User: The target is an MmcQ/YjbR family DNA-binding protein from Paenibacillaceae, and the binder is a nanobody.

Target sequence: MLSISEIREVALSLPEAEEVEHWGKASFRVNKKIFAVIQDDKKTLTVKITKEERAFYIQMAPEIYRIPDSFANLNYMHINLDAAKDAEVKDCIRNAWGCVASKKAAKDYFENR

Starting nanobody: QWQLVESGGGLVQAGGSLRLSCTASGFDISHFLAGWYRQTAGNEREWVAFIIAADVNRYADSVEGRFTISRDNAKNTVYLQMNSLKPEDTAVYYCAANQRYRTSPGSGLYWGQGTPVTVSS

The predicted pose of the binder on its target:
């Protein structure tokens, strides 16, 4: 299980990522665009993700990955941190960042690592 | 033209092995969520295996321990090694790849045409 500090470490290692607290929740952003939010229960991480990719995760592990009740029409997914594999969570964070980063920055990051 | 092409299917006796290949053209498969589905007549496609990250693979319960997914980035190819095959593994096997981060128009979901696998008892 990833700790909150490990989540911060991964998110803030990404180019131009910033942490902003809002309403008691830690959000991670690039140019004011949110890519991840630690929910106030400290057990749920919400990530930016396309609806198509989200469907793959939910089909694979519905006990871990779910559609946010109030965000079903938006490109987000809830991750149950108690049950998720650490490497999967880290991958979700990086790809969430890729959804909000500039196309050049995302290409440079993913194609050069 | 972006496409996925499966190969390696066929007829095999129960207990045998096959290796399926899925080669991408027009895009780099290593930047996609890639995996395998299968479908029997009259049923919906079911997921079989995914490569989620470089070191993260997931398998359906029915195939875990018998099937292994892998990727060769130099060949732009994803493999499914199927061992200890059973008659219930008989299906058409499809490669799928989904673009990981899309911030502009255009679908990133790609399917192959399928490769049939028949496991005789």
């Amino acid at each position: 299980m990833l700790s909150i500090s490990e989540i911060r470490e991964v998110a803030l290692s990404l180019p131009e990522a910033e942490e902003v607290e809002h309403w008691g929740k830690a959000s991670f952003r690039v140019n004011k665009k949110i890519f991840a939010v630690i929910q106030d229960d400290k057990k749920t991480l919400t990530v930016k993700i396309t609806k198509e990719e989200r469907a793959f995760y939910i089909q694979m592990a519905p006990e871990i990955y779910r559609i946010p009740d109030s965000f079903a029409n938006l490109n987000y997914m809830h991750i149950n941190l108690d049950a998720a594999k650490d490497a999967e969570v880290k991958d979700c964070i990086r790809n969430a960042w890729g959804c909000v980063a500039s196309k050049k920055a995302a290409k440079d990051y993913f194609e050069n690592r | 033209q972006w496409q996925l092409v499966e190969s390696g299917g066929g007829l095999v006796q129960a207990g045998g092995s096959l290796r399926l290949s899925c080669t991408a053209s027009g895009f780099d498969i290593s930047h996609f969520l890639a995996g395998w589905y299968r479908q029997t007549a009259g049923n919906e496609r079911e997921w079989v295996a995914f490569i989620i990250a470089a070191d993260v693979n997931r398998y359906a319960d029915s195939v875990e321990g018998r099937f292994t997914i892998s990727r060769d980035n130099a060949k732009n190819t994803v493999y499914l090694q199927m061992n200890s095959l059973k008659p219930e593994d008989t299906a058409v096997y499809y490669c799928a790849a989904n673009q990981r981060y899309r911030t502009s128009p255009g679908s990133g979901l790609y399917w192959g045409q399928g490769t049939p696998v028949t496991v005789s008892s």

Where is the site?

Advisor: It is a mostly helical surface, where the target's F56, Y57 and M60 lie among the acidic E53, E88 and D91. Every structure here, and every gain, loss or tie, is computed rather than measured. Numbering is sequential along each chain and follows no antibody scheme.

User: Is R58G an improvement or a regression over the starting nanobody?

Advisor: A large predicted regression. R58, in the binder's CDR2, lies against target M60 and forms a salt bridge with target E88, despite the nearby positive charge of K85. Glycine has no side chain for either job, and the mutant has no reliable pose.

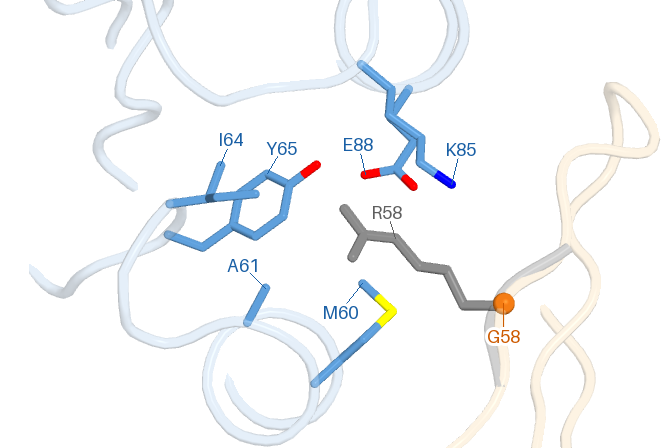
R58G laid onto the earlier pose, with the old side chain gray, the new residue orange and target residues, including M60, K85 and E88, blue. Dashes in these pictures mark polar contacts in a single prediction; the text counts only contacts that most of the models share.

User: Would R100N raise or lower binding?

Advisor: Lower it sharply, by prediction. R100 in CDR3 pairs with target E53 and D91, hydrogen-bonds to Y57 and touches N95. Asparagine is short and neutral, so the lost salt bridges probably explain why no clear pose emerges.

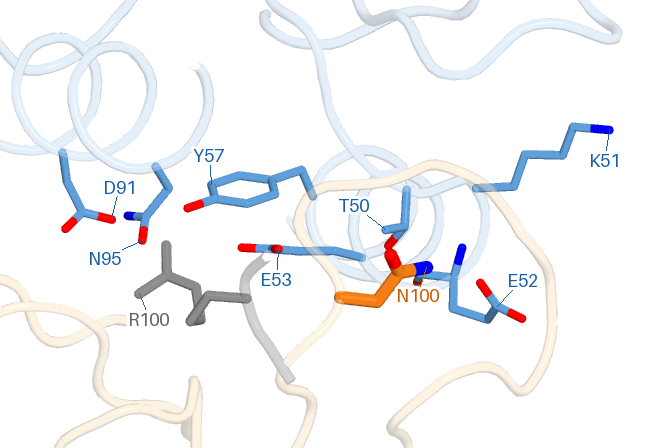
R100N laid onto the earlier pose, near target E53, Y57, D91 and N95.

User: What does R58E do to the strength of the complex?

Advisor: It is predicted to weaken it. An acid replaces the partner of target E88, and the pose becomes uncertain. The contacts don't explain why this costs less than glycine.

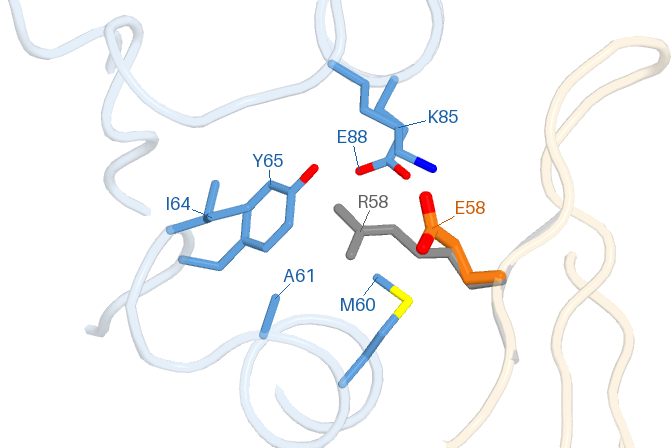
R58E laid onto the earlier pose, near target M60, K85 and E88.

User: Is R58E with N98R and S104Q tolerated without loss of affinity?

Advisor: No, much of the predicted affinity is lost. Besides removing the bridge to target E88, this mutant alters CDR3, where N98 rests on target E53 and F56, and S104 has no stable contact. Without a dependable pose, the blame is hard to divide.

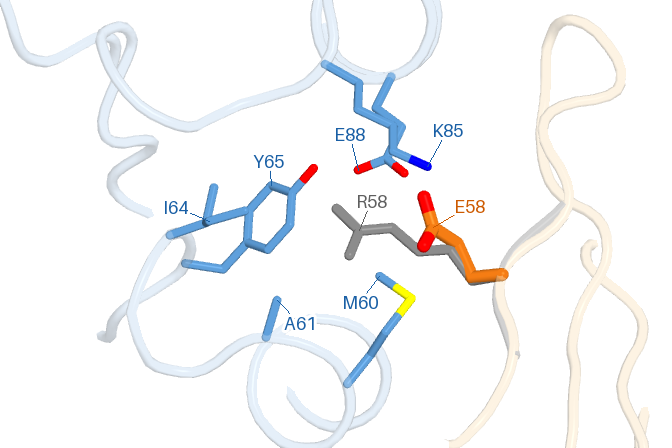
R58E from the triple mutant, laid onto the earlier pose near target M60, K85 and E88.

User: Is R58D an upgrade?

Advisor: No, a large computed downgrade. Aspartate is much shorter than arginine and shares the charge of target E88, so it presumably cannot replace the old contacts. No convincing pose is found.

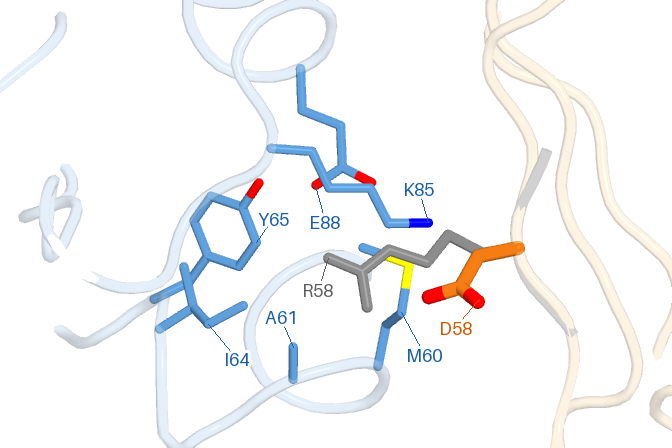
R58D laid onto the earlier pose, near target M60, K85 and E88.

User: Briefly: R58Y and binding?

Advisor: Predicted binding is badly impaired, and the pose is unresolved. Tyrosine offers bulk for target M60 but no positive charge for E88, suggesting that size alone is insufficient.

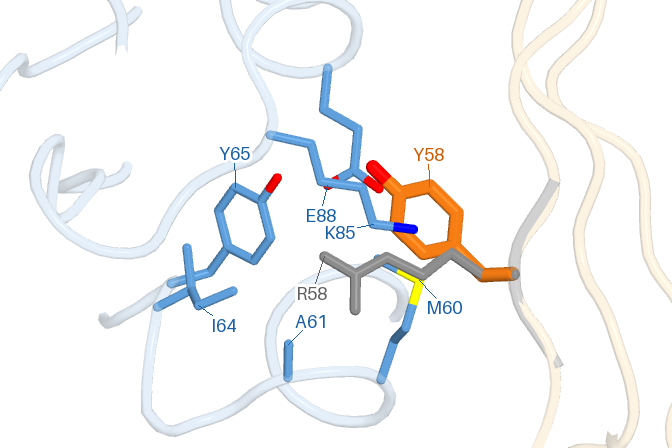
R58Y laid onto the earlier pose, near target M60, K85 and E88.

User: Is Y101W an improvement or a regression?

Advisor: A predicted improvement, and it is carried forward. Either ring at this CDR3 position lies against target G98, A106 and F110. The larger tryptophan may cover that patch more fully, although binder H31 loses touch with target F110.

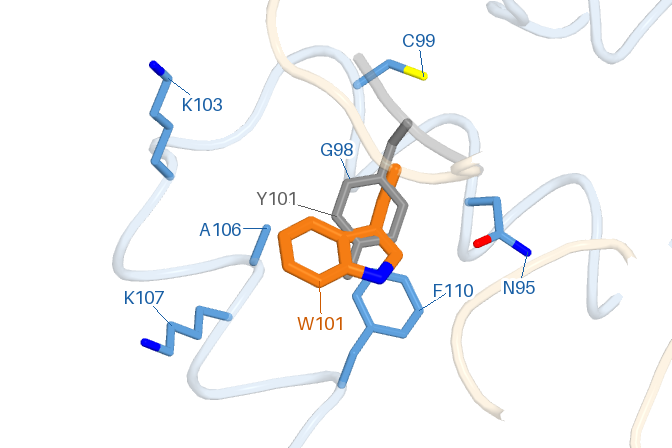
Y101W beside target G98, A106 and F110.

User: Would F50V, A53K and S107K together raise or lower binding?

Advisor: They are expected to lower it greatly. Beforehand, CDR2's F50 covers target F56 and M60, binder A53 meets target D91, and CDR3's S107 grazes target E52. Lost aromatic packing or crowding by lysine could matter, but the mutant has no trustworthy pose and no substitution can be singled out here.

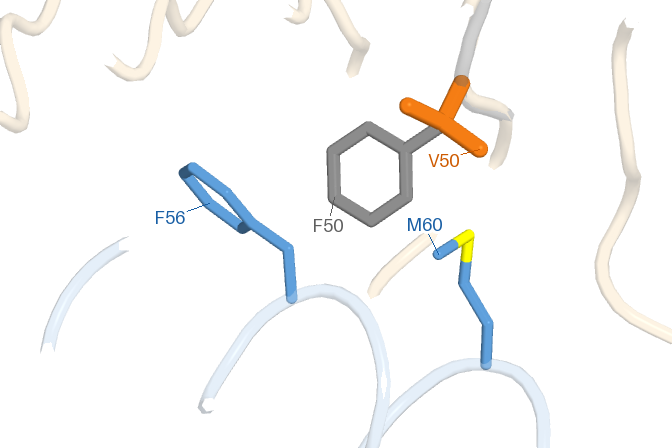
F50V laid onto the earlier pose, near target F56 and M60.

User: What does N98L do to the complex?

Advisor: It strengthens the modelled complex and joins W101 in the best design so far. Asparagine touches target E53 and F56, whereas leucine touches E52 and E53, perhaps suiting their nonpolar stems. Binder W47 also gains packing with target F56, and binder R58 with target K85, so the benefit may be partly indirect.

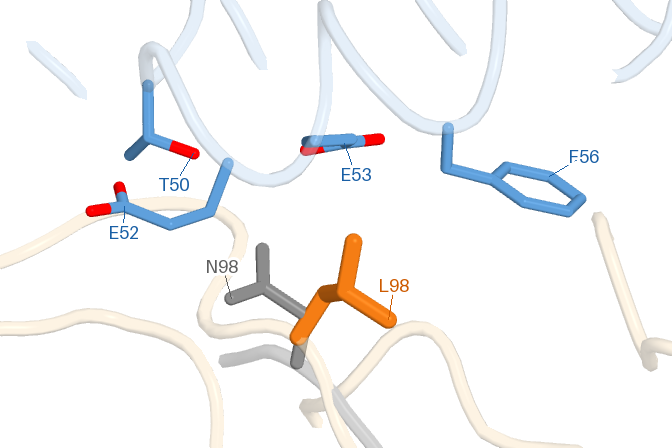
N98L beside target T50, E52, E53 and F56.

User: Is T103S tolerated?

Advisor: Yes, with predicted affinity about unchanged, but it is not kept. T103 in CDR3 leans on target K103, which the smaller serine only brushes. Binder L98 loses contact with target E53, and binder R102 its salt bridge to target E52, suggesting that neither is essential.

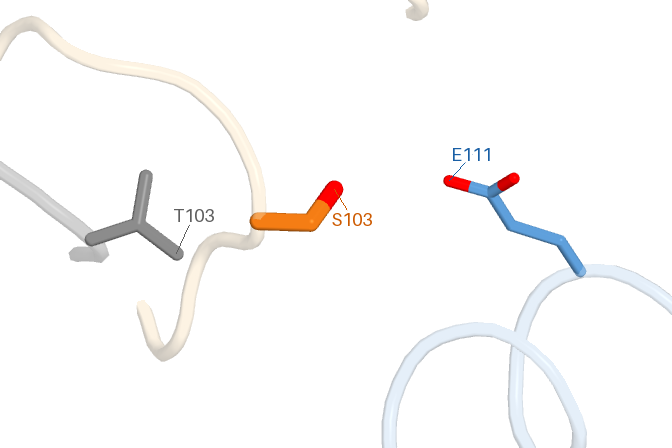
T103S near target E111, with the old binder laid onto the new pose.

User: Is I52G with T103Y and G108T an upgrade?

Advisor: No, a steep predicted downgrade. I52 in CDR2 nestles against target F56, Y57, M60 and E88, and glycine holds none of them. In CDR3, Y103 loses target K103, while T108 adds only a glancing contact with target E52. Removing isoleucine's hydrophobic packing is a plausible cause, though it is not isolated.

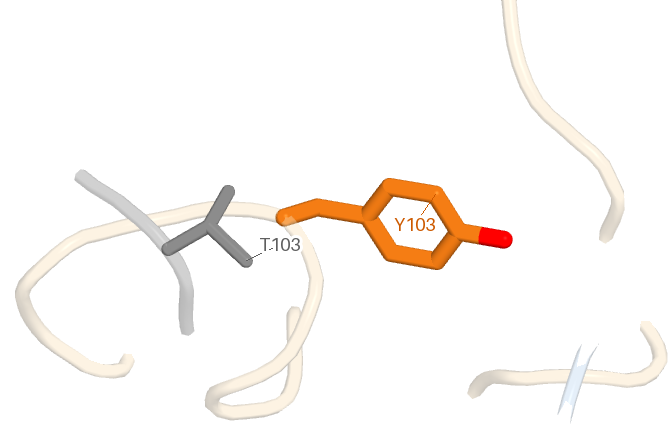
T103Y with the old binder laid onto the new pose and no target residue close enough to draw.

User: Briefly: R58Y, now alongside L98 and W101?

Advisor: It again severely impairs predicted binding. Arginine here touches target M60 and K85 and bridges to E88, while tyrosine gives no reliable pose. The CDR3 gains apparently cannot compensate.

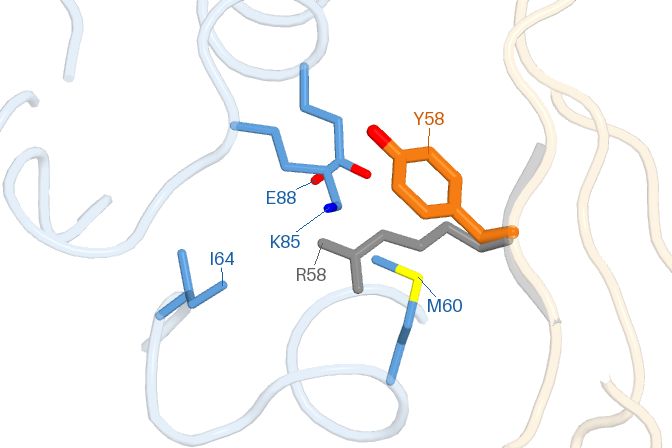
R58Y laid onto the earlier pose, near target M60, I64, K85 and E88.

User: Is A53K alone an improvement or a regression?

Advisor: A large predicted regression. Lysine turns alanine's packing on target D91 into a salt bridge, but also approaches the target's positive R94. Binder W47, I52 and R102 lose contacts with target F56, E88 and E52, respectively. Repulsion and a disturbed fit may outweigh the new bridge.

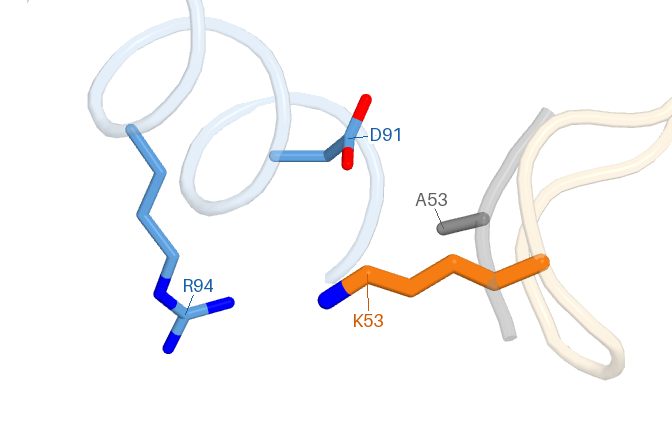
A53K beside target D91 and R94.

User: Would V56S, W101Y and L109A together raise or lower binding?

Advisor: Raise it, by prediction, making this the best design so far. In CDR2, S56 hydrogen-bonds to target E88 where valine only rested against it, and a hydroxyl plausibly suits that acid better. The restored Y101 keeps target G98, C99 and F110 but loses A106. Neither residue at CDR3 position 109 makes a lasting contact, and binder L98 shifts from target E53 to F56. No single substitution can be credited.

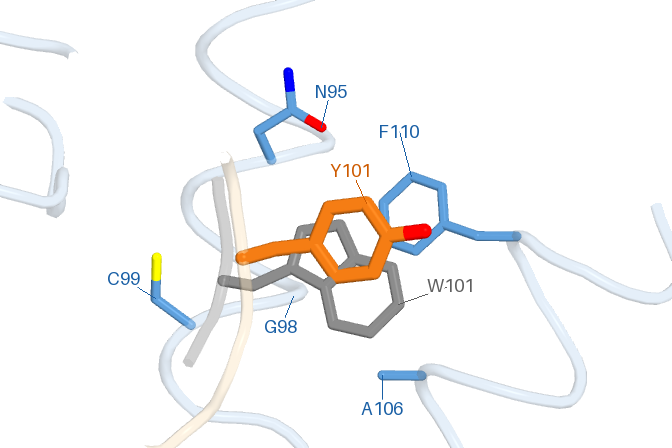
W101Y beside target G98, C99, A106 and F110.

User: What does R58F do to the complex?

Advisor: It is predicted to weaken it greatly. Arginine's contacts with target M60, K85 and E88 give way to an uncertain pose. Like tyrosine, phenylalanine cannot form the salt bridge, which is the likely problem.

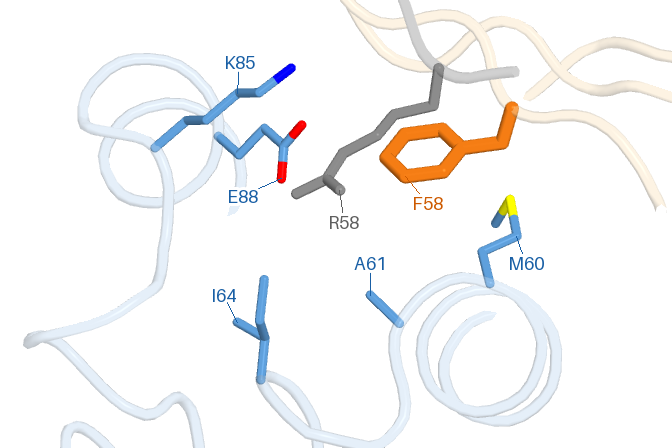
R58F near target M60, K85 and E88.

User: Is T103Y tolerated on its own?

Advisor: Yes, predicted affinity is about the same, and threonine stays. Tyrosine keeps target K103, reaches A106, K107 and E111, and hydrogen-bonds to E111. These extra contacts bring no evident gain.

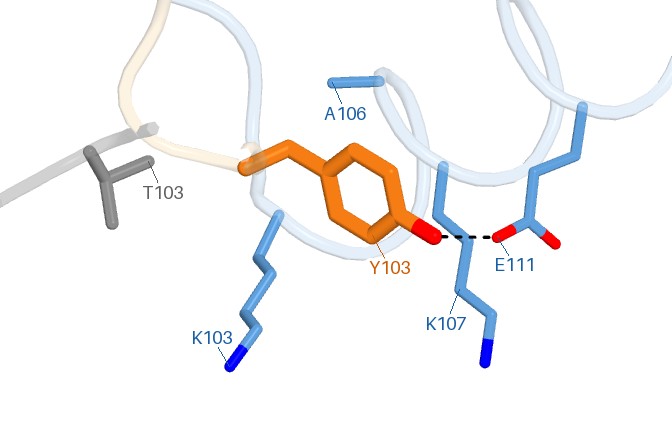
T103Y near target K103, A106, K107 and E111, with the old binder laid onto the new pose.

User: Is R58N with T103Y and G108H an upgrade?

Advisor: No, a large computed downgrade. N58 keeps target M60 and hydrogen-bonds to K85 and E88, but the salt bridge is gone. Binder positions 103 and 108 lose touch with target K103 and E52. Since T103Y alone is neutral and other replacements of R58 all hurt, R58N is the main suspect, though G108H may contribute.

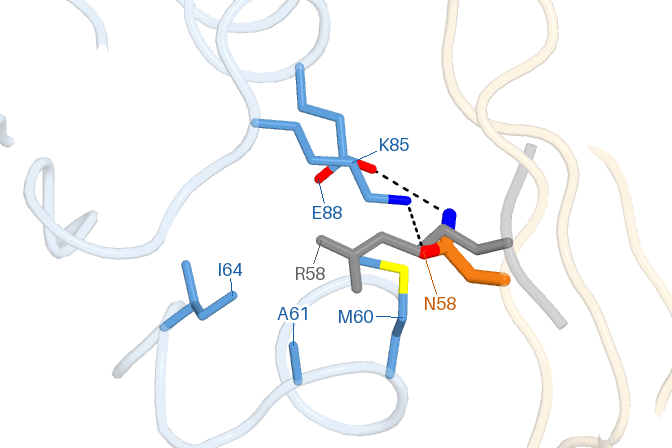
R58N beside target M60, K85 and E88.

User: Briefly: R100Y and binding?

Advisor: Predicted binding suffers heavily. Tyrosine lies against target D91 and N95 but cannot reproduce arginine's salt bridges to E53 and D91. Binder Q99 also loses its backbone hydrogen bond to target T50. As with asparagine, the missing charge is the probable cause.

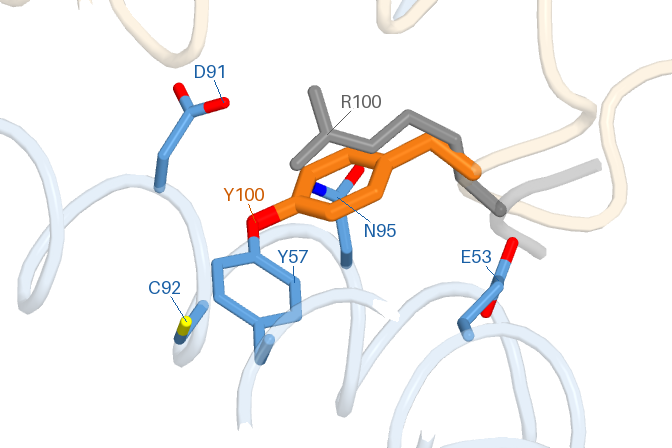
R100Y beside target E53, Y57, D91 and N95.

User: Which design is best overall?

Advisor: The one carrying V56S, N98L and L109A, with tyrosine back at position 101. It is predicted to bind far better than the start, and its interface is modelled with confidence.

Final sequence: QWQLVESGGGLVQAGGSLRLSCTASGFDISHFLAGWYRQTAGNEREWVAFIIAADSNRYADSVEGRFTISRDNAKNTVYLQMNSLKPEDTAVYYCAALQRYRTSPGSGAYWGQGTPVTVSS

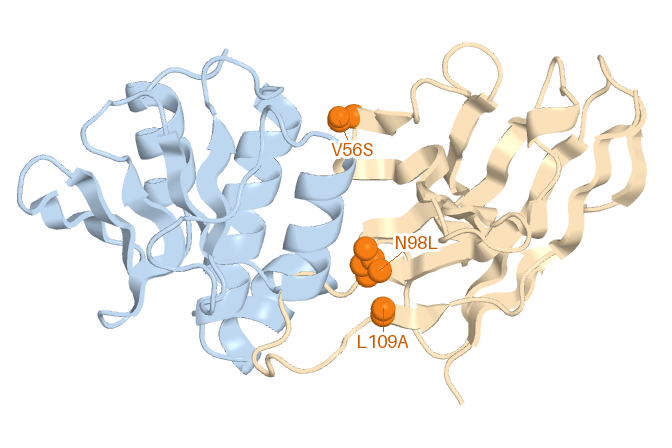
The whole final complex, with the target pale blue, the binder pale orange and side chains that differ from the start as orange spheres.

User: What does this target want from a binder?

Advisor: The predictions favor long, positive side chains at particular acids: binder R58 facing target E88, and binder R100 facing target E53 and D91. They also favor hydrophobic cover over target F56, Y57 and M60, supplied by binder L33, W47, F50, I52 and L98, although only L98 is supported by a single substitution.

Elsewhere on the binder, an aromatic ring at 101 suits the patch around target G98 and F110, and small alanine is preferred to lysine at 53. Serine at 56 and alanine at 109 are supported only in combination, while 103 accepts threonine, serine or tyrosine.

The predictions argue against replacing either key arginine, putting lysine near target R94 and, less certainly, shrinking binder F50 or I52.